Designing a minibinder against a fungal ergosterol biosynthesis protein

The target, an ergosterol biosynthesis protein from saccharomyceta: MEDAKWWNVFPLSPGLLPKFLLFVSVVSVANSMQCYATLKFTKRVYSGKPFEVNGLSSRTFGTWTLLAALVRFYAAYNISNGAVYDICTGTFILAGWHFFSEWLYFGTAHIGEGLTGPLIAATTGFFWMVSQRDYYLALPAQ

The starting binder, 71 residues long: NLEVLIAVLEIELQLLKMQVKDLEDELDDDDDDDDDDEEEILQIMKAIMEFAVAIAEEMIEEAEEMLEEQQ

The site is mostly helical and hydrophobic. It includes target Trp6, Trp7 and Phe10, a stretch from Leu16 to Met33, and another from Thr116 to Trp128, with a more polar edge around Asn31, Gln34, Lys40 and Arg44. The binder lays two helices across it.

All structures and outcomes here are computed; none of these binders has been made or assayed. Each variant is compared with the reference, the best design so far, which at first is the starting binder. Swaps always refer to the binder.

1. Q: What does N1S/E12H do? Binder Asn1 has no lasting target contact, while Glu12 lies against target Phe23, Gly117 and Ile120 and hydrogen-bonds to the Ala121 backbone. A: Predicted binding is reduced. Ser1 stays free. His12 keeps similar neighbours but moves its hydrogen bond to the backbone of target Gly117, and binder Ile55 loses target Phe10. Position 12 is the likelier cause, though neither swap is tested alone.

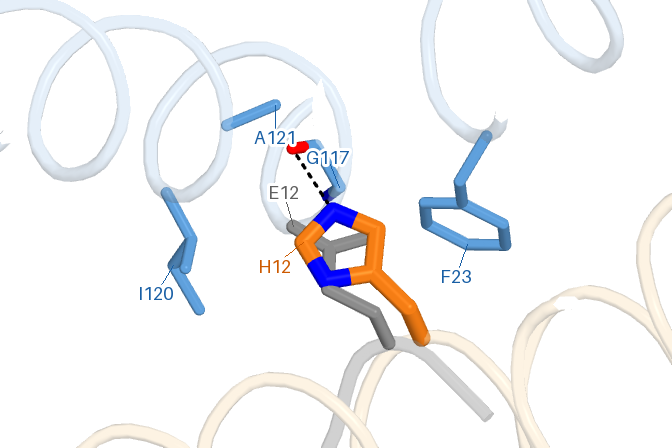
E12H beside target Phe23, Gly117, Ile120 and Ala121, with the old side chain gray, the new one orange and target residues blue. Dashes in these pictures mark polar contacts in a single prediction; only those that persist from model to model count as bonds in the text.

2. Q: Binder Ile60, in the second helix, makes no steady contact with the target. How does I60V fare? A: Predicted binding is essentially unchanged. Val60 also stays off the target, which probably explains why losing a methyl group matters little.

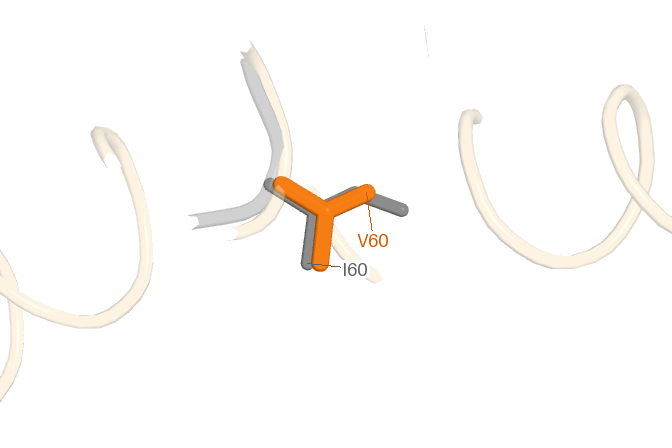
I60V, with no target residue near enough to draw.

3. Q: Binder Ala52 rests on target Phe23 and Val26, and binder Met59 on target Leu16, Lys19 and Phe20. What follows from A52I/M59K? A: Predicted binding is greatly reduced, and the binder can no longer be placed reliably. Isoleucine may crowd a tight spot, while lysine would bring a positive charge near target Lys19. Either could be responsible.

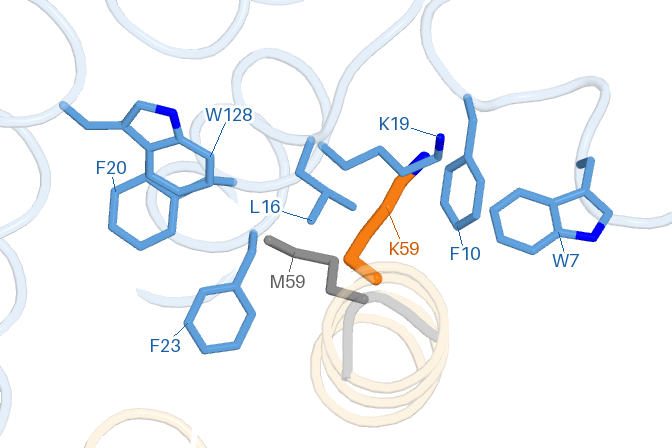
M59K laid onto the earlier design's pose, among target residues including Leu16, Lys19, Phe20 and Phe23.

4. Q: What about E12N/Q19Y? Binder Glu12 bonds to the backbone of target Ala121, and binder Gln19 only grazes target Asn31, Gln34 and Phe41. A: Predicted binding is sharply reduced, leaving no trustworthy arrangement to inspect. Asparagine may be too short, or tyrosine too bulky for the polar edge, but both ideas are conjecture.

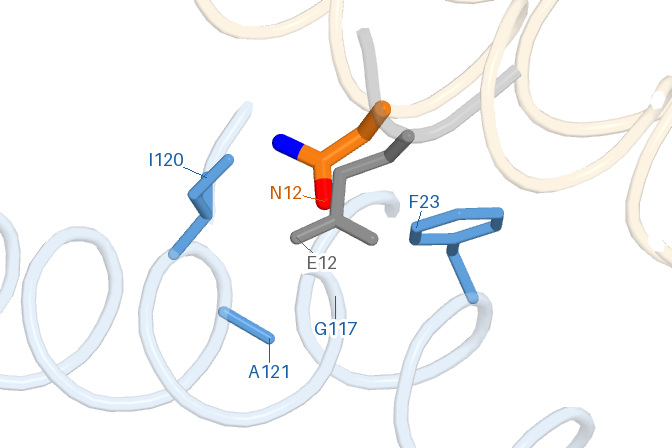
E12N with target Phe23, Gly117, Ile120 and Ala121.

5. Q: Binder Ile48 covers target Val26 and Ala30, and binder Phe51 also meets Val26. What does I48A/F51I do? A: It reduces predicted binding. Ile51 still reaches target Val26, but Ala48 hardly meets its partners, and contacts with target Trp7 and Phe10 are lost elsewhere. The smaller pair probably buries less hydrophobic surface.

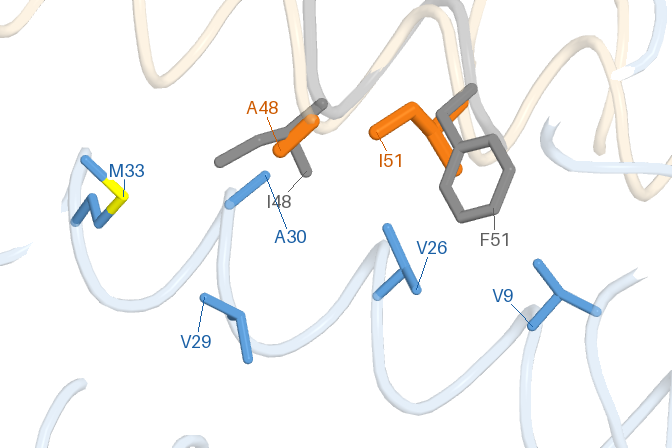
I48A/F51I with target Val9, Val26, Val29, Ala30 and Met33.

6. Q: How does E38Y/E58H fare? In the binder's second helix, Glu38 has no regular partner, while Glu58 lies against target Trp6 and Trp7. A: Predicted binding is improved, and this variant becomes the reference. His58 keeps both tryptophans and adds target Phe10, whereas Tyr38 makes no steady contact here. A ring plausibly suits this aromatic cluster better than a carboxylate, although the two swaps are not separated.

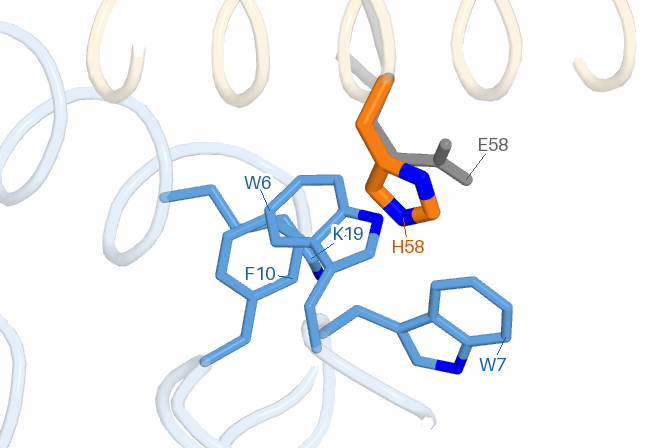
E58H with target Trp6, Trp7, Phe10 and Lys19.

7. Q: Binder Leu16, in the first helix, sits against target Phe23 and Val27. What happens with L16A? A: Predicted binding improves, and the swap is carried forward. Ala16 has no steady contact of its own, but its neighbours rearrange: binder Gln19, for example, moves its hydrogen bond from target Gln34 to Asn31. Removing bulk may let the helix settle more comfortably, even though binder Asp22 now approaches the like charge of target Glu113.

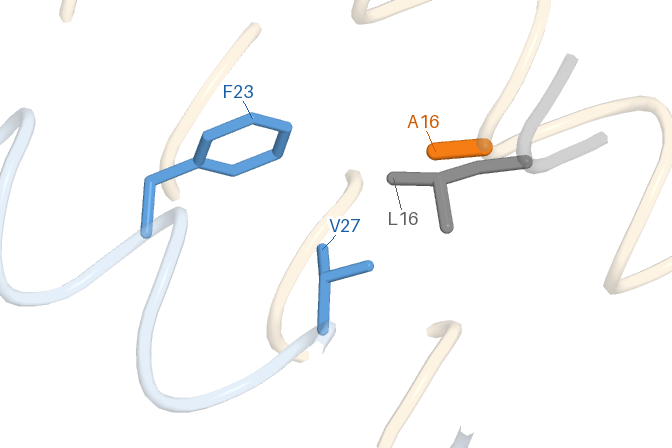
L16A with target Phe23 and Val27.

8. Q: Binder Leu5 touches target Trp128, and binder Ala52 faces target Phe23 and Val26. What comes of L5T/A52L? A: Predicted binding is greatly reduced, with no dependable placement of the binder. As in variant 3, crowding at position 52 is a suspect, but threonine may also be a poorer partner for the tryptophan.

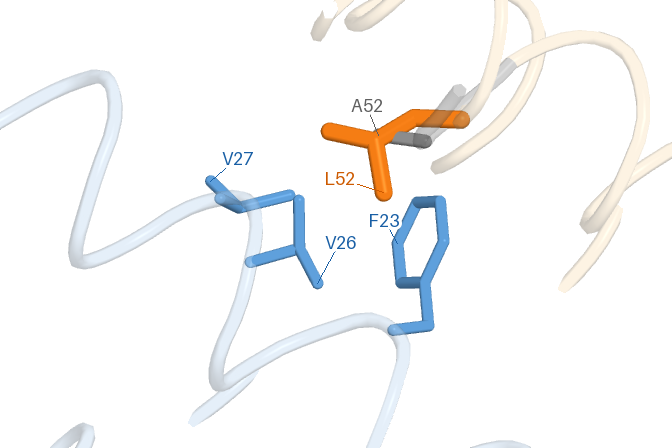
A52L with target Phe23, Val26 and Val27.

9. Q: What does E12H/L23Y do? Binder Glu12 now contacts target Phe23, Ile120 and the Ala121 backbone, while binder Leu23 just brushes target Gln34. A: Predicted binding is improved, and both swaps enter the reference. His12 nestles among target Phe20, Phe23, Ile120 and Ala121 and hydrogen-bonds to Thr124. Tyr23 hydrogen-bonds to target Gln34 and leans on Phe41. Since E12H accompanies a loss in variant 1, either Tyr23 supplies the gain or histidine depends on its surroundings, which now include binder Ala16.

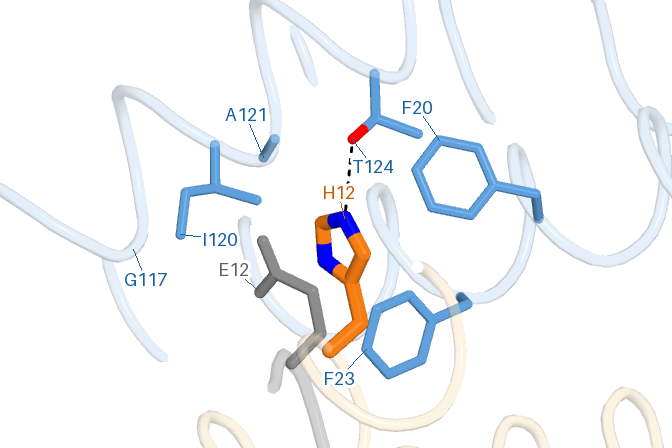
E12H with target Phe20, Phe23, Gly117, Ile120, Ala121 and Thr124.

10. Q: Binder Asp37 has no lasting partner on the target. What is the effect of D37E? A: Predicted binding stays about the same. Glu37 keeps the charge and likewise finds no partner, so the interface probably registers little difference.

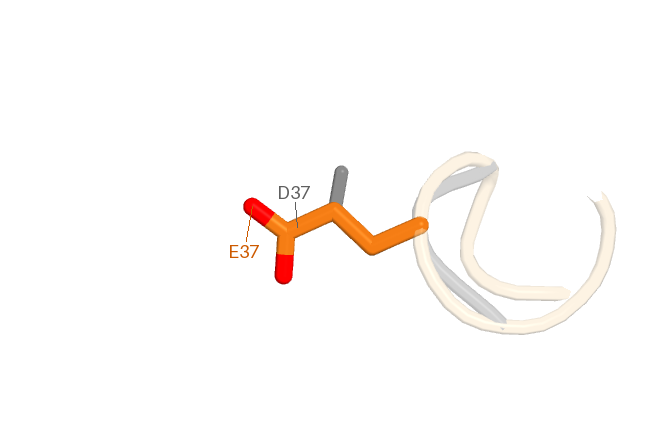
D37E, with no target residue close enough to show.

11. Q: Binder Leu9 meets target Trp128, and binder Ile55 sits among target Trp6, Phe10, Leu22 and Phe23. How does L9F/I55L fare? A: Predicted binding is reduced. Phe9 adds target Leu16, and Leu55 trades target Phe10 for Trp7. Meanwhile binder His12, Ala52 and His58 lose packing against target Thr124, Val26 and Phe10, respectively. The new shapes may disturb the surrounding fit by more than their added contacts repay.

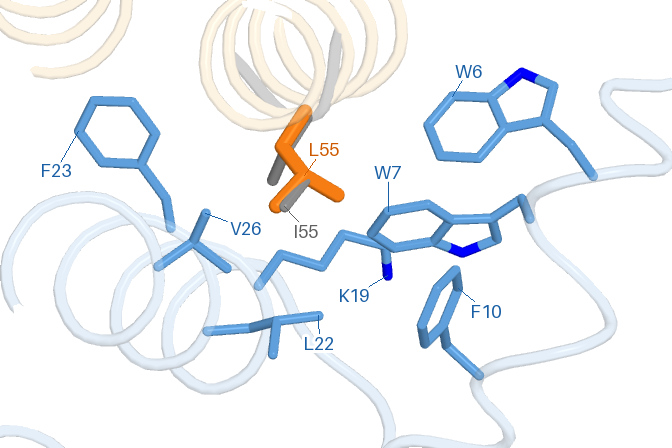
I55L among target residues including Trp6, Trp7, Phe10, Leu22 and Phe23.

12. Q: What follows from H12G/A56M? Binder His12 spans target residues from Phe20 and Phe23 across to Thr124, and binder Ala56 touches target Phe23. A: Predicted binding is about unchanged, so the reference stays. Gly12 scarcely reaches target Phe23, while Met56 lies against it. Methionine might offset the missing ring, or His12 may contribute less than its contacts suggest; the contacts do not settle this.

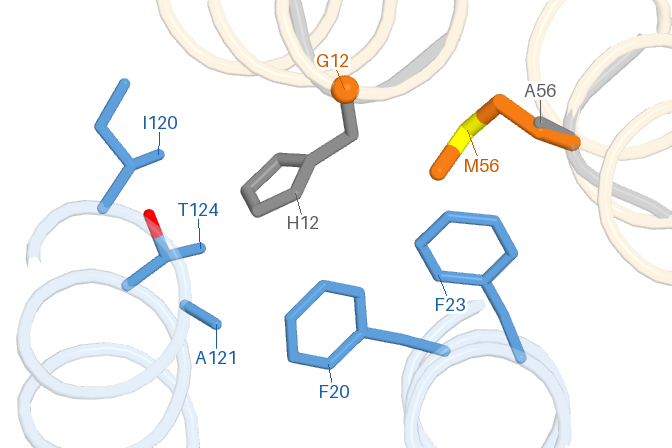
H12G/A56M with target Phe20, Phe23, Ile120, Ala121 and Thr124.

13. Q: Binder Ile55 contacts target Trp6, Phe10, Leu22 and Phe23, while binder Glu62 touches target Leu16 and forms a salt bridge with Lys19. What does I55V/E62D do? A: It leaves predicted binding much as it is. Val55 loses target Trp6 and Asp62 loses target Leu16, but the salt bridge survives. Keeping a branched hydrophobic residue and a negative charge appears sufficient.

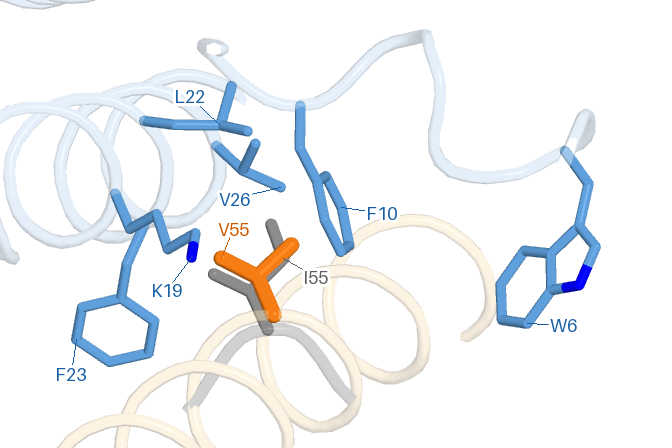
I55V with target Trp6, Phe10, Lys19, Leu22, Phe23 and Val26.

14. Q: Binder Ile44 rests against target Met33. What happens with I44T? A: Predicted binding is effectively unchanged. Thr44 maintains the contact, suggesting that a smaller, more polar side chain with similar branching serves here.

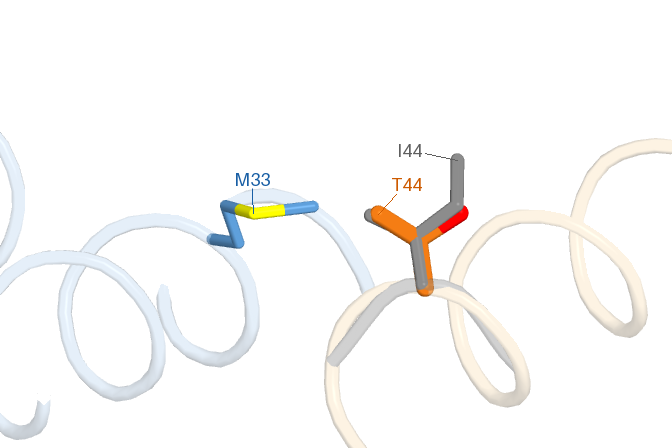
I44T beside target Met33.

15. Q: How does L15K/I55V fare? Binder Leu15 lies over target Gly117, and binder Ile55 meets target Trp6, Phe10, Leu22 and Phe23. A: Predicted binding holds roughly level. Lys15 hydrogen-bonds to target Thr116 and the Glu113 backbone, while Val55 retains only target Phe10 and Phe23. The new bonds bring no evident net gain, perhaps because they replace bonds to water.

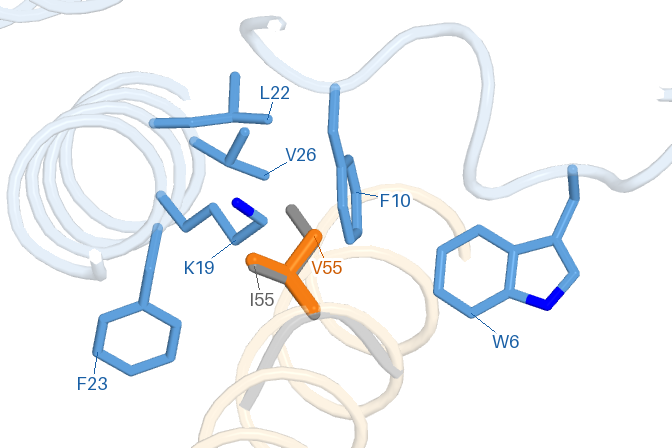
I55V amid target Trp6, Phe10, Lys19, Leu22, Phe23 and Val26.

16. Q: In the current reference, binder Tyr38 lies on target Ala37 and Thr38, and binder His58 on target Trp6, Trp7 and Phe10. What does Y38E/H58E do? A: Predicted binding is reduced. Glu38 has no steady contact, and Glu58 keeps only target Trp7. This reversal of variant 6 supports the inference that rings suit one or both positions better than acids.

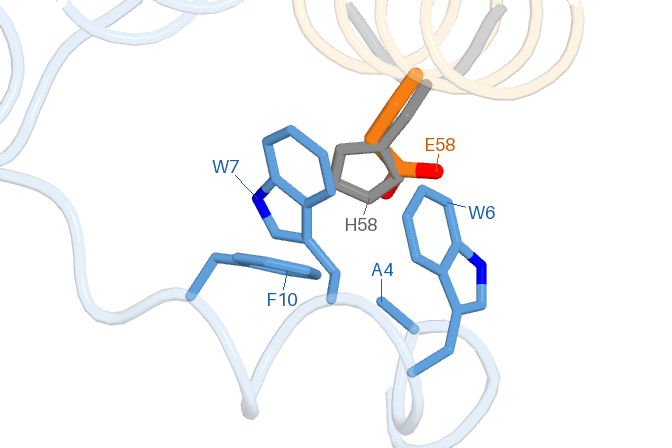
H58E with target Ala4, Trp6, Trp7 and Phe10.

17. Q: Binder Ala16 now touches target Phe23, while binder Tyr23 bonds to target Gln34 and rests on Phe41. What comes of A16I/Y23F? A: Predicted binding is greatly reduced. Ile16 still meets target Phe23, but binder His12 loses packing against target Phe20 and Thr124. The binder's new Phe23 touches target Gln34 without a hydrogen bond and loses Phe41. Renewed bulk at 16 and the missing hydroxyl may both contribute.

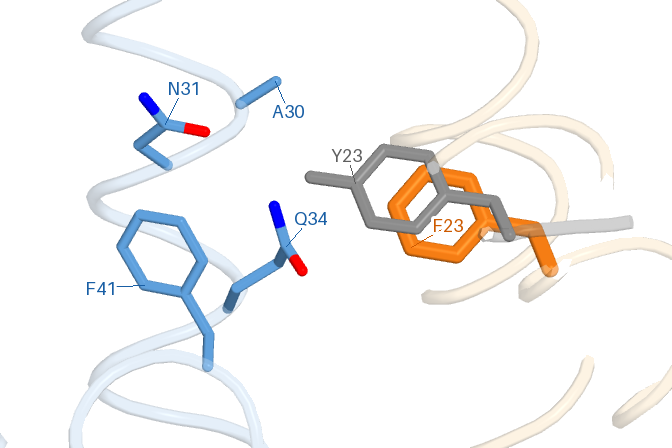
Y23F with target Ala30, Asn31, Gln34 and Phe41.

18. Q: Binder Met49 reaches target Val27 and Ala30. What is the effect of M49V? A: There is little change in predicted binding. Val49 only skims target Ala30, so the longer side chain's contacts seem dispensable.

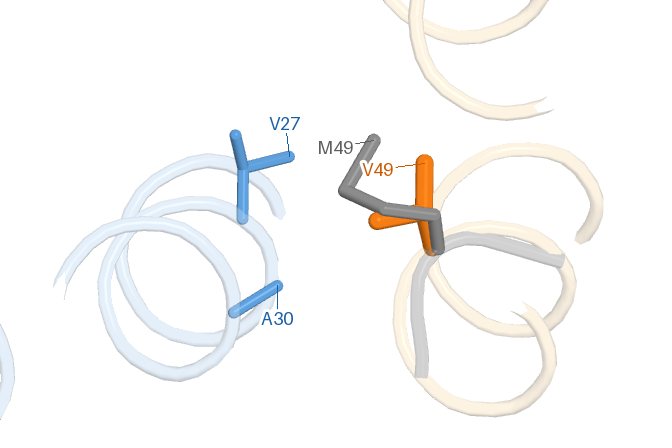
M49V with target Val27 and Ala30.

19. Q: Binder Ala52 sits against target Phe23 and Val26. What does A52F do? A: Predicted binding is sharply reduced, and no reliable complex emerges. This swap isolates position 52. Together with variants 3 and 8, it suggests that the helices approach too closely here to admit a large side chain.

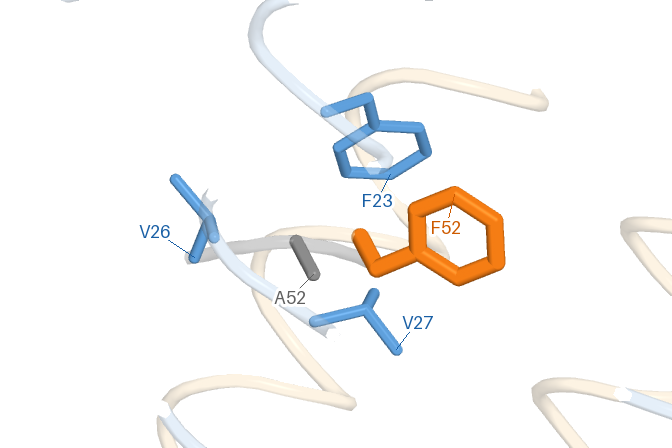
A52F with target Phe23, Val26 and Val27.

The best design overall is variant 9, which carries E12H/L16A/L23Y/E38Y/E58H relative to the start. Its predicted binding is greatly improved over the starting binder's, and its interface is modelled with confidence.

The final sequence: NLEVLIAVLEIHLQLAKMQVKDYEDELDDDDDDDDDDYEEILQIMKAIMEFAVAIAEHMIEEAEEMLEEQQ

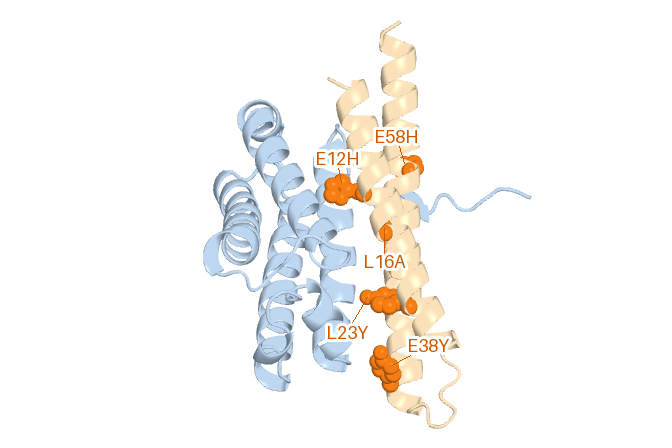
The final complex, with the target pale blue, the binder pale orange and side chains that differ from the start as orange spheres.

What does this target want from a binder? The predictions favor a close hydrophobic fit around target Phe23 and Val26, with alanine at binder positions 16 and 52, each supported by a single swap. Binder Ile48, Phe51, Ile55 and Met59 supply the surrounding nonpolar surface, and valine is tolerated at 55.

Around that core, the predictions favor rings that can also make polar contacts: binder His58 at target Trp6, Trp7 and Phe10, binder Tyr23 at target Gln34 and Phe41, and binder Tyr38 at target Ala37 and Thr38. This evidence comes from paired swaps. Binder His12 fits near target Thr124, though glycine serves about as well when paired with A56M. Acidic binder residues 22, 26 and 62 form modelled salt bridges with target Arg44, Lys40 and Lys19, respectively, while binder positions 37, 44, 49 and 60 accept modest changes.

Above all, the predictions argue against bulk at binder position 52, and also at 16. Less directly, they caution against shrinking 48 and 51 together, combining L9F with I55L or E12N with Q19Y, removing the Tyr23 hydroxyl, and returning glutamates to 38 and 58.